# A nanobody at the tryptophan site of a CBM2 domain-containing protein

A tryptophan on a β-strand is the most distinctive residue of this site on the target, a CBM2 domain-containing protein. Its broad indole ring lies among histidine, leucine and arginine side chains, with an aspartate and a tyrosine in the neighbouring loops.

Target sequence: MARRLRGHRHRHHPRPLDSWRVGFTFPDGQRVTHMWDATYGQDGTRVTATAADYNKSVAAGGKLAFGFLGSWDGTNHPPSGLTLNGRACAPV

Starting nanobody: DVQLQASGGGSVQAGGSLRLSCVASQNITSFRNMGWYRQVPGSQRERVALIVEDLPLYAGSVEGRFTISRDNAKNSIYLQMNNLKPEDSAVYYCRAQGDDSYWGQGTQVTVSS

This is the structural model for those sequences.
């Protein structure tokens, strides 16, 4: 029986962005089922969250954020391998 | 293709209430997410309230004051806004999100102090 997980990602970015895509890796076969404030894609363990049309422009020092629901079975370790626009970034 | 018609905006004094309605042109059970966003001129749209499956989610600034609901038989979602504050003034947009995403045209809410 699959269980629900809930995640939220946010980050203040020092330089302006015209668009953003956040990537992360689920280690335990977790799957995204719903996402808001971004459009998700998932290829195996790798999830992407692409900015929506209304929040893609981020001013210097501005905030980007999105949330999601997912499913898991067995173990549910936190995601890893966080990227922003293809660049590795610190875990929050 | 999908039309969303928002209504129920208006002018009200602080502390007052308004109820927004959004009627879809087709069956709303096909959308994964439905909800309300708002926009003040010069800013980006922000999420106010969202129904994900049957789970309501609220922005922190409106939690406890606003209630989102859905009536599948009427192809409608609603936003009950109580204890309104001047900072709630904005154009409110409904959104339906499934494989594709759709926006309503918006309804103005103006809260005077």

Both chains are numbered sequentially. All structures and effects on binding described here are computed, not measured.

The target's Trp36 is covered by Leu50, Val52 and Leu57 of the binder's CDR2, along with framework Arg47, which also forms a salt bridge with target Asp37. Binder Tyr37, Arg95 and Trp103 meet target Tyr54. Each candidate is built on the incumbent, the best design so far, and compared with it.

## CDR2 over Trp36 and His34

The first candidate combines Leu50Trp, Leu57Tyr and Arg95Ile. Both leucines rest on target Trp36, and Arg95, in CDR3, hydrogen-bonds to target Tyr54. The set is predicted to be deleterious, and no reliable binding arrangement emerges. Larger rings may crowd the indole, but isoleucine also forfeits a hydrogen bond, and the effects cannot be separated.

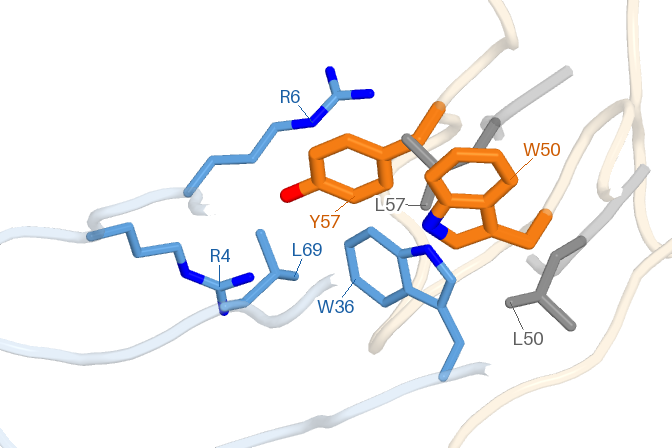
Leu57Tyr and Leu50Trp near target Arg4, Arg6, Trp36 and Leu69, with old side chains in gray, new ones in orange and target residues in blue. Each close-up shows one of several predicted models, with close polar atoms joined by dashes; the description keeps to bonds found in a majority of the models.

Glu53Leu changes a CDR2 residue that lies against target His34. The replacement is predicted to be neutral, and the incumbent stays. Leucine keeps the contact, which suggests that it depends more on the side chain's carbon atoms than on its charge.

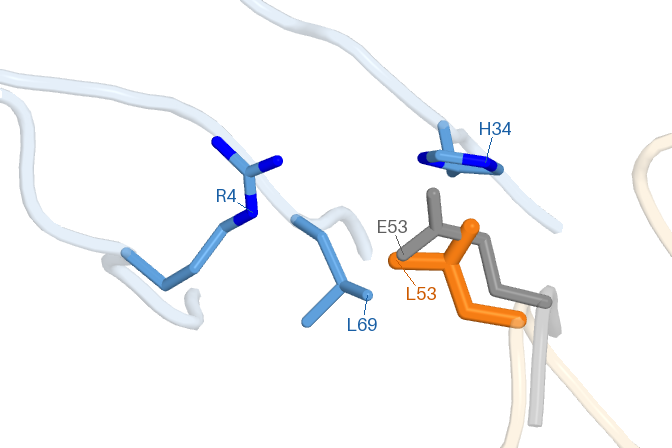
Glu53Leu beside target Arg4, His34 and Leu69.

Next come Leu50Phe, Leu55Arg and Leu57Phe, replacing the leucines on target Trp36 and, at position 55, the one on target Leu69. This candidate is predicted to bind more weakly. Its placement is uncertain, so either bulk over the indole or a charge beside a nonpolar residue could be responsible.

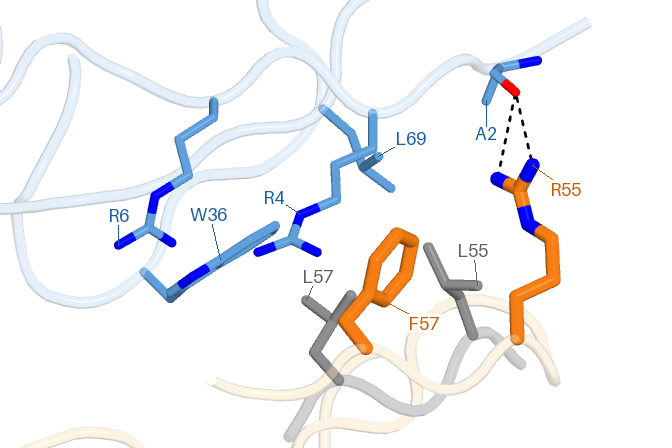
Leu57Phe and Leu55Arg near target Arg4, Arg6, Trp36 and Leu69.

Asp54Glu lengthens an acidic CDR2 side chain that has no lasting contact with the target. Predicted binding is essentially unchanged, and the replacement is not kept. The glutamate also finds no steady partner.

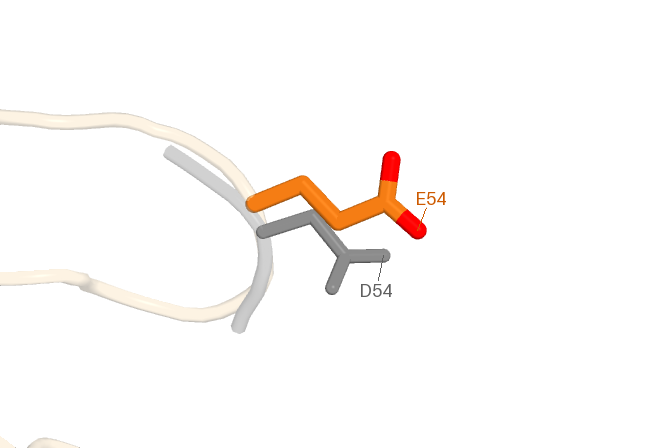
Asp54Glu, with no target residue close enough to be drawn.

Leu55Arg returns with Leu57Met and Gln97Lys. The leucines contact target Leu69 and Trp36 respectively, while Gln97, in CDR3, only grazes target Met35. Together the replacements are predicted to destabilize the complex, and the model cannot settle on a binding mode. Added positive charge may be unwelcome at a site containing target Arg4 and Arg6.

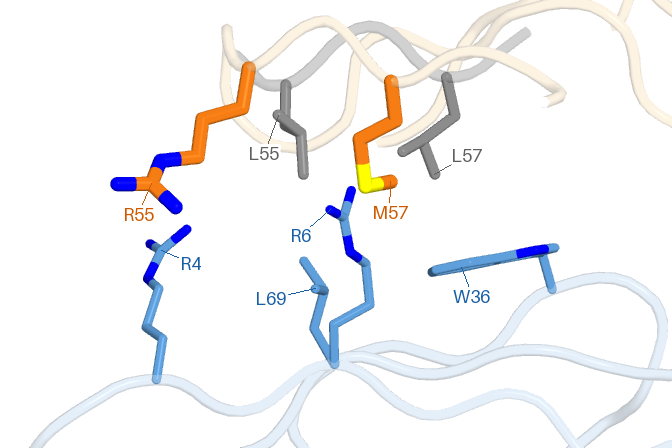
Leu57Met and Leu55Arg near target Arg4, Arg6, Trp36 and Leu69.

Val52Tyr, Glu53Asn and Leu57Trp alter the middle of the patch. Val52 nestles among target His34, Trp36 and Leu69, Glu53 touches His34, and Leu57 touches Trp36. Weaker binding is predicted, with no dependable geometry. A tyrosine may not fit where valine sits, though the other replacements could contribute.

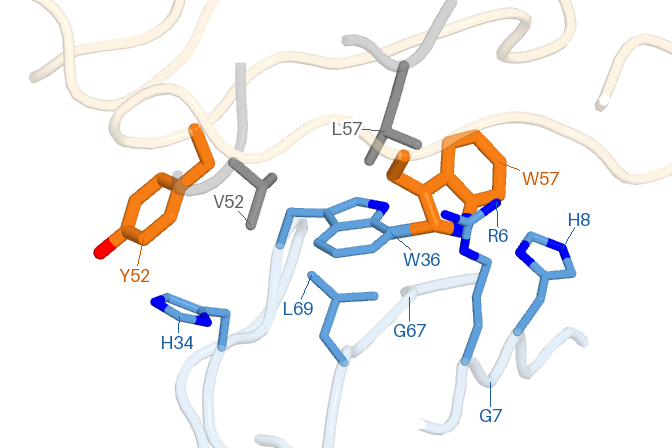
Val52Tyr and Leu57Trp near target Arg6, His34, Trp36 and Leu69.

Leu57Arg, on its own, replaces a leucine lying on target Trp36. It is predicted to be deleterious, and the nanobody is no longer placed with confidence. Arginine can stack on an indole, but here its length, or its charge near the target's basic residues, probably outweighs any such benefit.

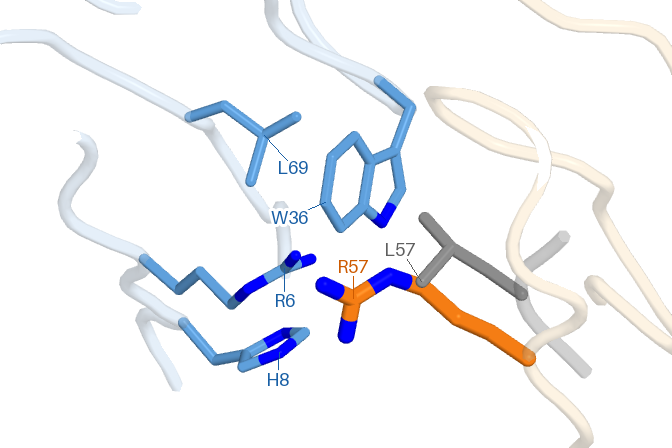
Leu57Arg near target Arg6, His8, Trp36 and Leu69.

## The Met35 backbone and the face of the indole

Asn33Lys, Leu50Met and Leu55Ile are made together. Asn33, in CDR1, hydrogen-bonds to the backbone of target Met35, while Leu50 and Leu55 meet target Trp36 and Leu69. The combination is predicted to destabilize the complex and yields no trustworthy structure. Both leucine replacements remain hydrophobic, so altered shape or the new lysine could be the cause.

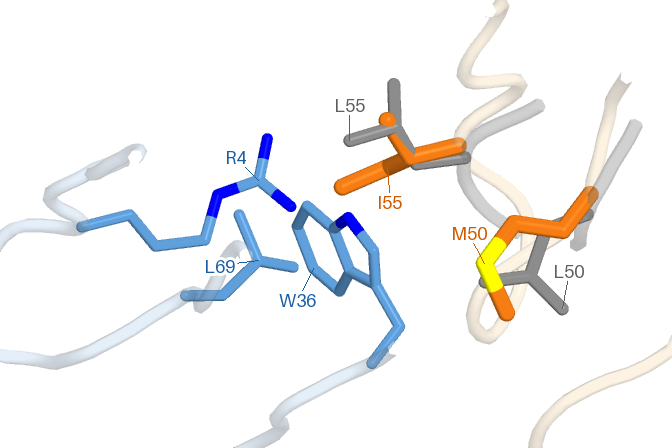
Leu55Ile and Leu50Met near target Arg4, Trp36 and Leu69.

Another candidate carries Asn33Asp, Leu57Trp and Arg95Asn, at positions that contact the target's Met35 backbone, Trp36 and Tyr54 respectively. It is predicted to bind more weakly, with its orientation unresolved. Aspartate cannot donate a hydrogen bond as asparagine can, tryptophan adds bulk, and asparagine lacks arginine's reach; any of these might matter.

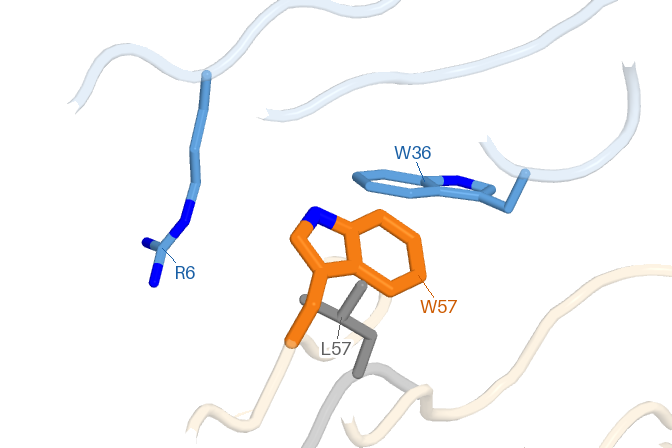
Leu57Trp beside target Arg6 and Trp36.

Leu50Val shortens a side chain that presses on target Trp36. This single replacement is predicted to be deleterious, and no convincing complex is modelled. Valine is also nonpolar, so the likely problem is fit: its shorter, β-branched side chain may not reach the ring as leucine does.

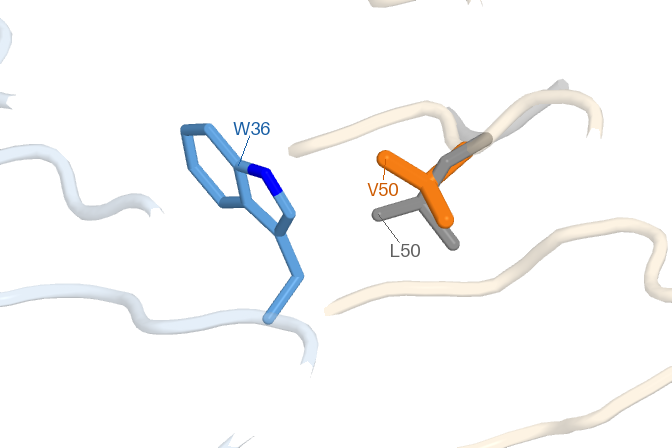
Leu50Val beside target Trp36.

## The flank around His34, Arg4 and Leu69

Arg32Tyr, Glu53Tyr and Gln97Phe introduce aromatic rings. Arg32, in CDR1, and Glu53 both lean on target His34, and Gln97 brushes target Met35. The prediction is a destabilized complex with no well-defined arrangement. The rings may crowd this flank, but none can be singled out.

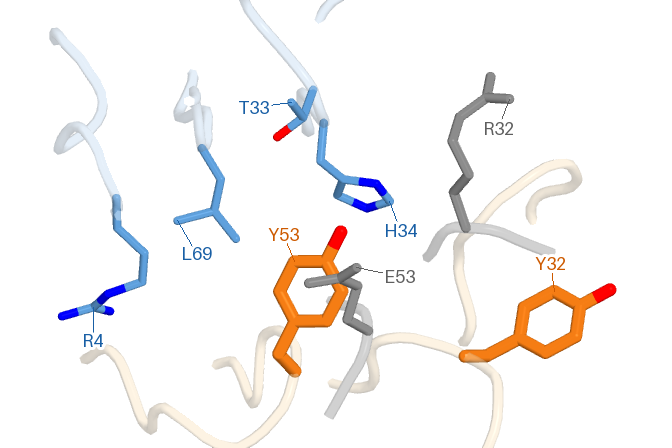
Glu53Tyr and Arg32Tyr near target Arg4, Thr33, His34 and Leu69.

Arg32Ser and Glu53Thr change the same neighbours of target His34, joined by Asp54Glu at a position without a steady partner. The set is predicted to be beneficial, and this candidate becomes the incumbent. Thr53 stays against His34, Ser32 only skims it, and Glu54 remains free. Elsewhere, binder Tyr37 gains a hydrogen bond to target Asp37, while binder Arg95 loses its hydrogen bond to target Tyr54. Smaller side chains, or one less positive charge near target Arg4, may let the nanobody seat better. Asp54Glu was neutral alone, but its share in this combination is unknown.

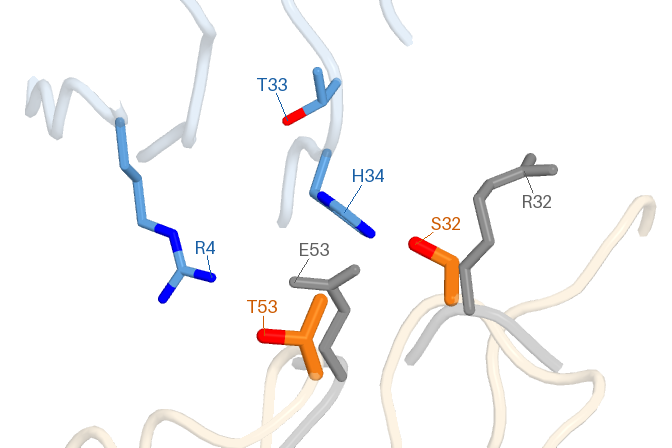
Glu53Thr and Arg32Ser near target Arg4, Thr33 and His34.

Leu55Tyr, Pro56Leu and Ser101Gly follow. In the new incumbent, Leu55 lies against target Arg6, whereas Pro56 in CDR2 and Ser101 in CDR3 make no persistent contact. The candidate is predicted to bind more tightly, and all three replacements are carried forward. Tyr55 rests on target Arg4 and Leu69, and the other two positions still lack partners. An aromatic ring plausibly suits both an arginine and a leucine neighbour, but changes in loop flexibility could equally contribute.

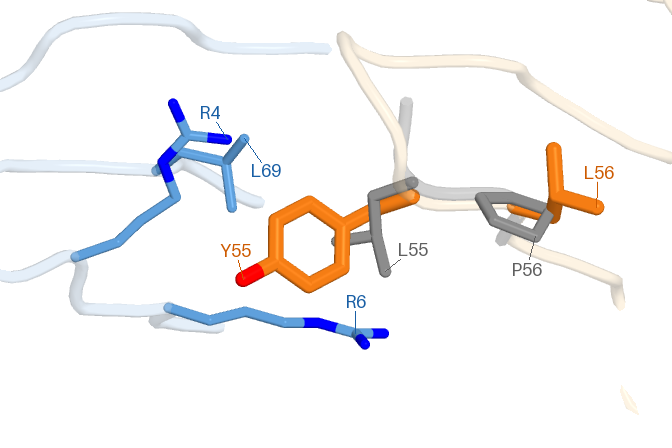
Leu55Tyr and Pro56Leu near target Arg4, Arg6 and Leu69.

## Around Trp36 and along its strand

Asn33Tyr replaces the CDR1 residue that hydrogen-bonds to the backbone of target Met35. It is predicted to stabilize the complex and joins the incumbent. The tyrosine gives up that bond and lies against target Trp36. Binder Thr53 also comes to rest on target Arg4, while binder Arg95 moves off target Tyr54. Covering more of the indole appears to be worth more than the backbone bond, so the earlier results with lysine and aspartate do not show that asparagine is required.

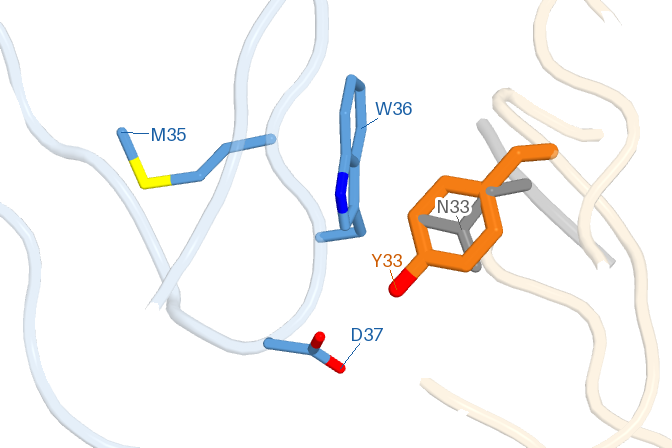
Asn33Tyr beside target Met35, Trp36 and Asp37.

Thr53Glu restores the starting residue where threonine now hydrogen-bonds to target Arg4 and touches both Arg4 and His34. The predicted effect is neutral, so threonine stays. Glutamate contacts target Arg4, His34 and Leu69 and hydrogen-bonds to His34, apparently trading one polar interaction for a comparable one.

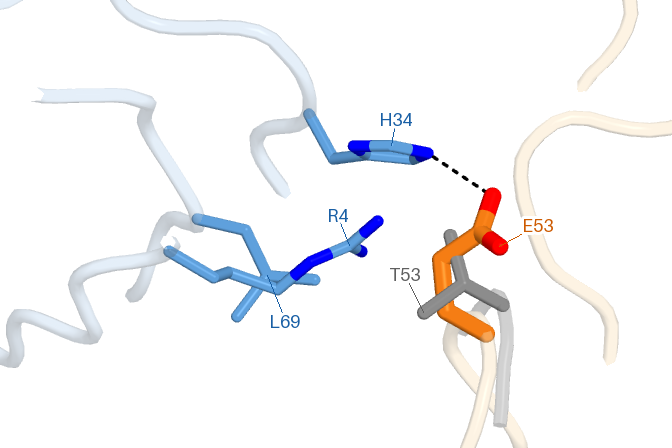
Thr53Glu among target Arg4, His34 and Leu69.

Val52Ala trims the side chain seated between target His34, Trp36 and Leu69. It is predicted to be strongly deleterious, leaving no credible binding arrangement. Removing the valine's methyl groups probably opens a cavity at the centre of the patch.

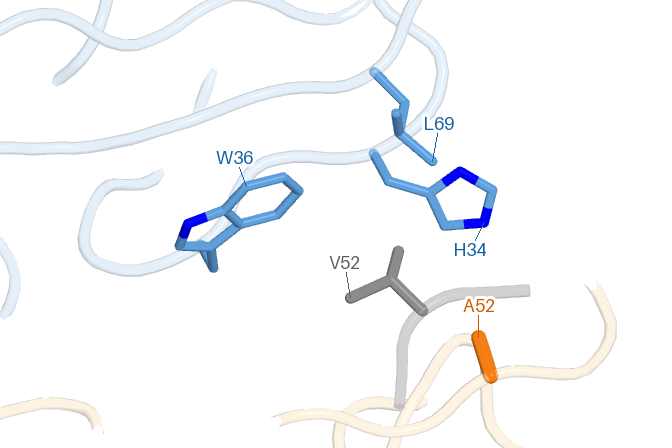
Val52Ala among target His34, Trp36 and Leu69.

Leu57Thr puts a smaller, more polar residue in place of a leucine on target Trp36. The replacement is predicted to be neutral and is not adopted. Threonine keeps the contact, binder Tyr55 now also reaches Trp36, and binder Thr53 stops packing against target Arg4. Given the result with arginine, position 57 seems to accept some polarity if the side chain is compact and uncharged.

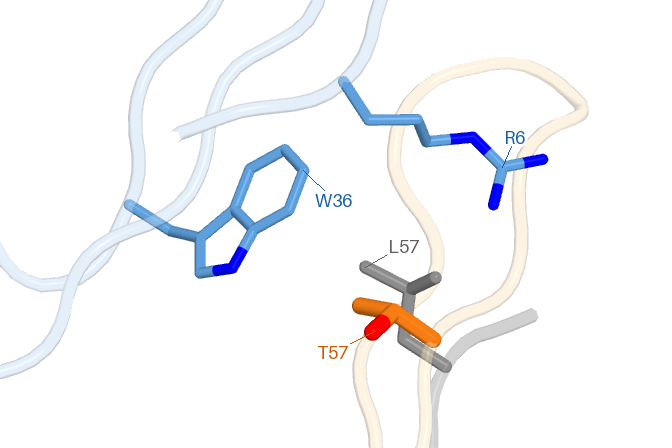
Leu57Thr beside target Arg6 and Trp36.

## The assembled interface

The best design carries Arg32Ser, Asn33Tyr, Glu53Thr, Asp54Glu, Leu55Tyr, Pro56Leu and Ser101Gly. It is predicted to bind far more tightly than the starting nanobody, through a confidently modelled interface.

Final nanobody: DVQLQASGGGSVQAGGSLRLSCVASQNITSFSYMGWYRQVPGSQRERVALIVTEYLLYAGSVEGRFTISRDNAKNSIYLQMNNLKPEDSAVYYCRAQGDDGYWGQGTQVTVSS

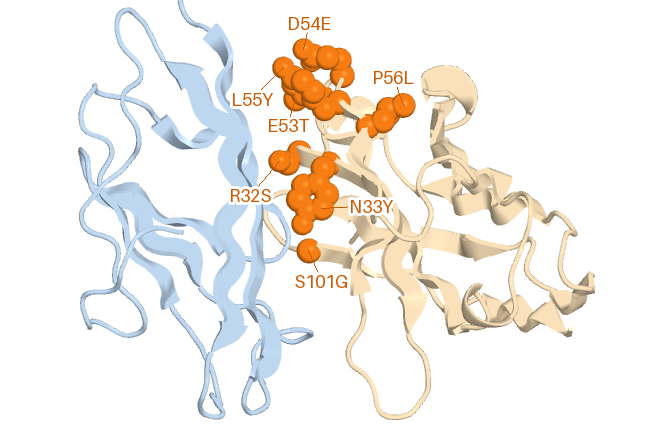
The final complex, with the target in pale blue, the binder in pale orange and side chains that differ from the start as orange spheres.

The predictions favor a close-fitting cover over target Trp36: an aromatic ring at binder position 33, leucine at 50, valine at 52, and leucine or threonine at 57. Single replacements give the clearest support for these choices.

On the flank, binder position 53 tolerates varied side chains against target His34. In the final model, binder Thr53 hydrogen-bonds to target Arg4, Glu54 forms a salt bridge with it, and Tyr55 lies on target Arg6 and Leu69. Tyr55 and the small Ser32 are favored only as parts of combinations.

The framework supplies the remaining contacts, which no replacement tests. Binder Arg47 pairs with target Asp37, binder Tyr37 hydrogen-bonds to target Asp37 and Tyr54, binder Trp103 rests on that tyrosine, and binder Gln44 hydrogen-bonds to the backbone of target Tyr54 and Ser57.

The predictions disfavor shortening Leu50, placing arginine at 57 and, most strongly, shrinking Val52. Large aromatic residues at 50, 52 and 57, and added positive charge elsewhere, also appear best avoided, although that evidence comes only from combined replacements.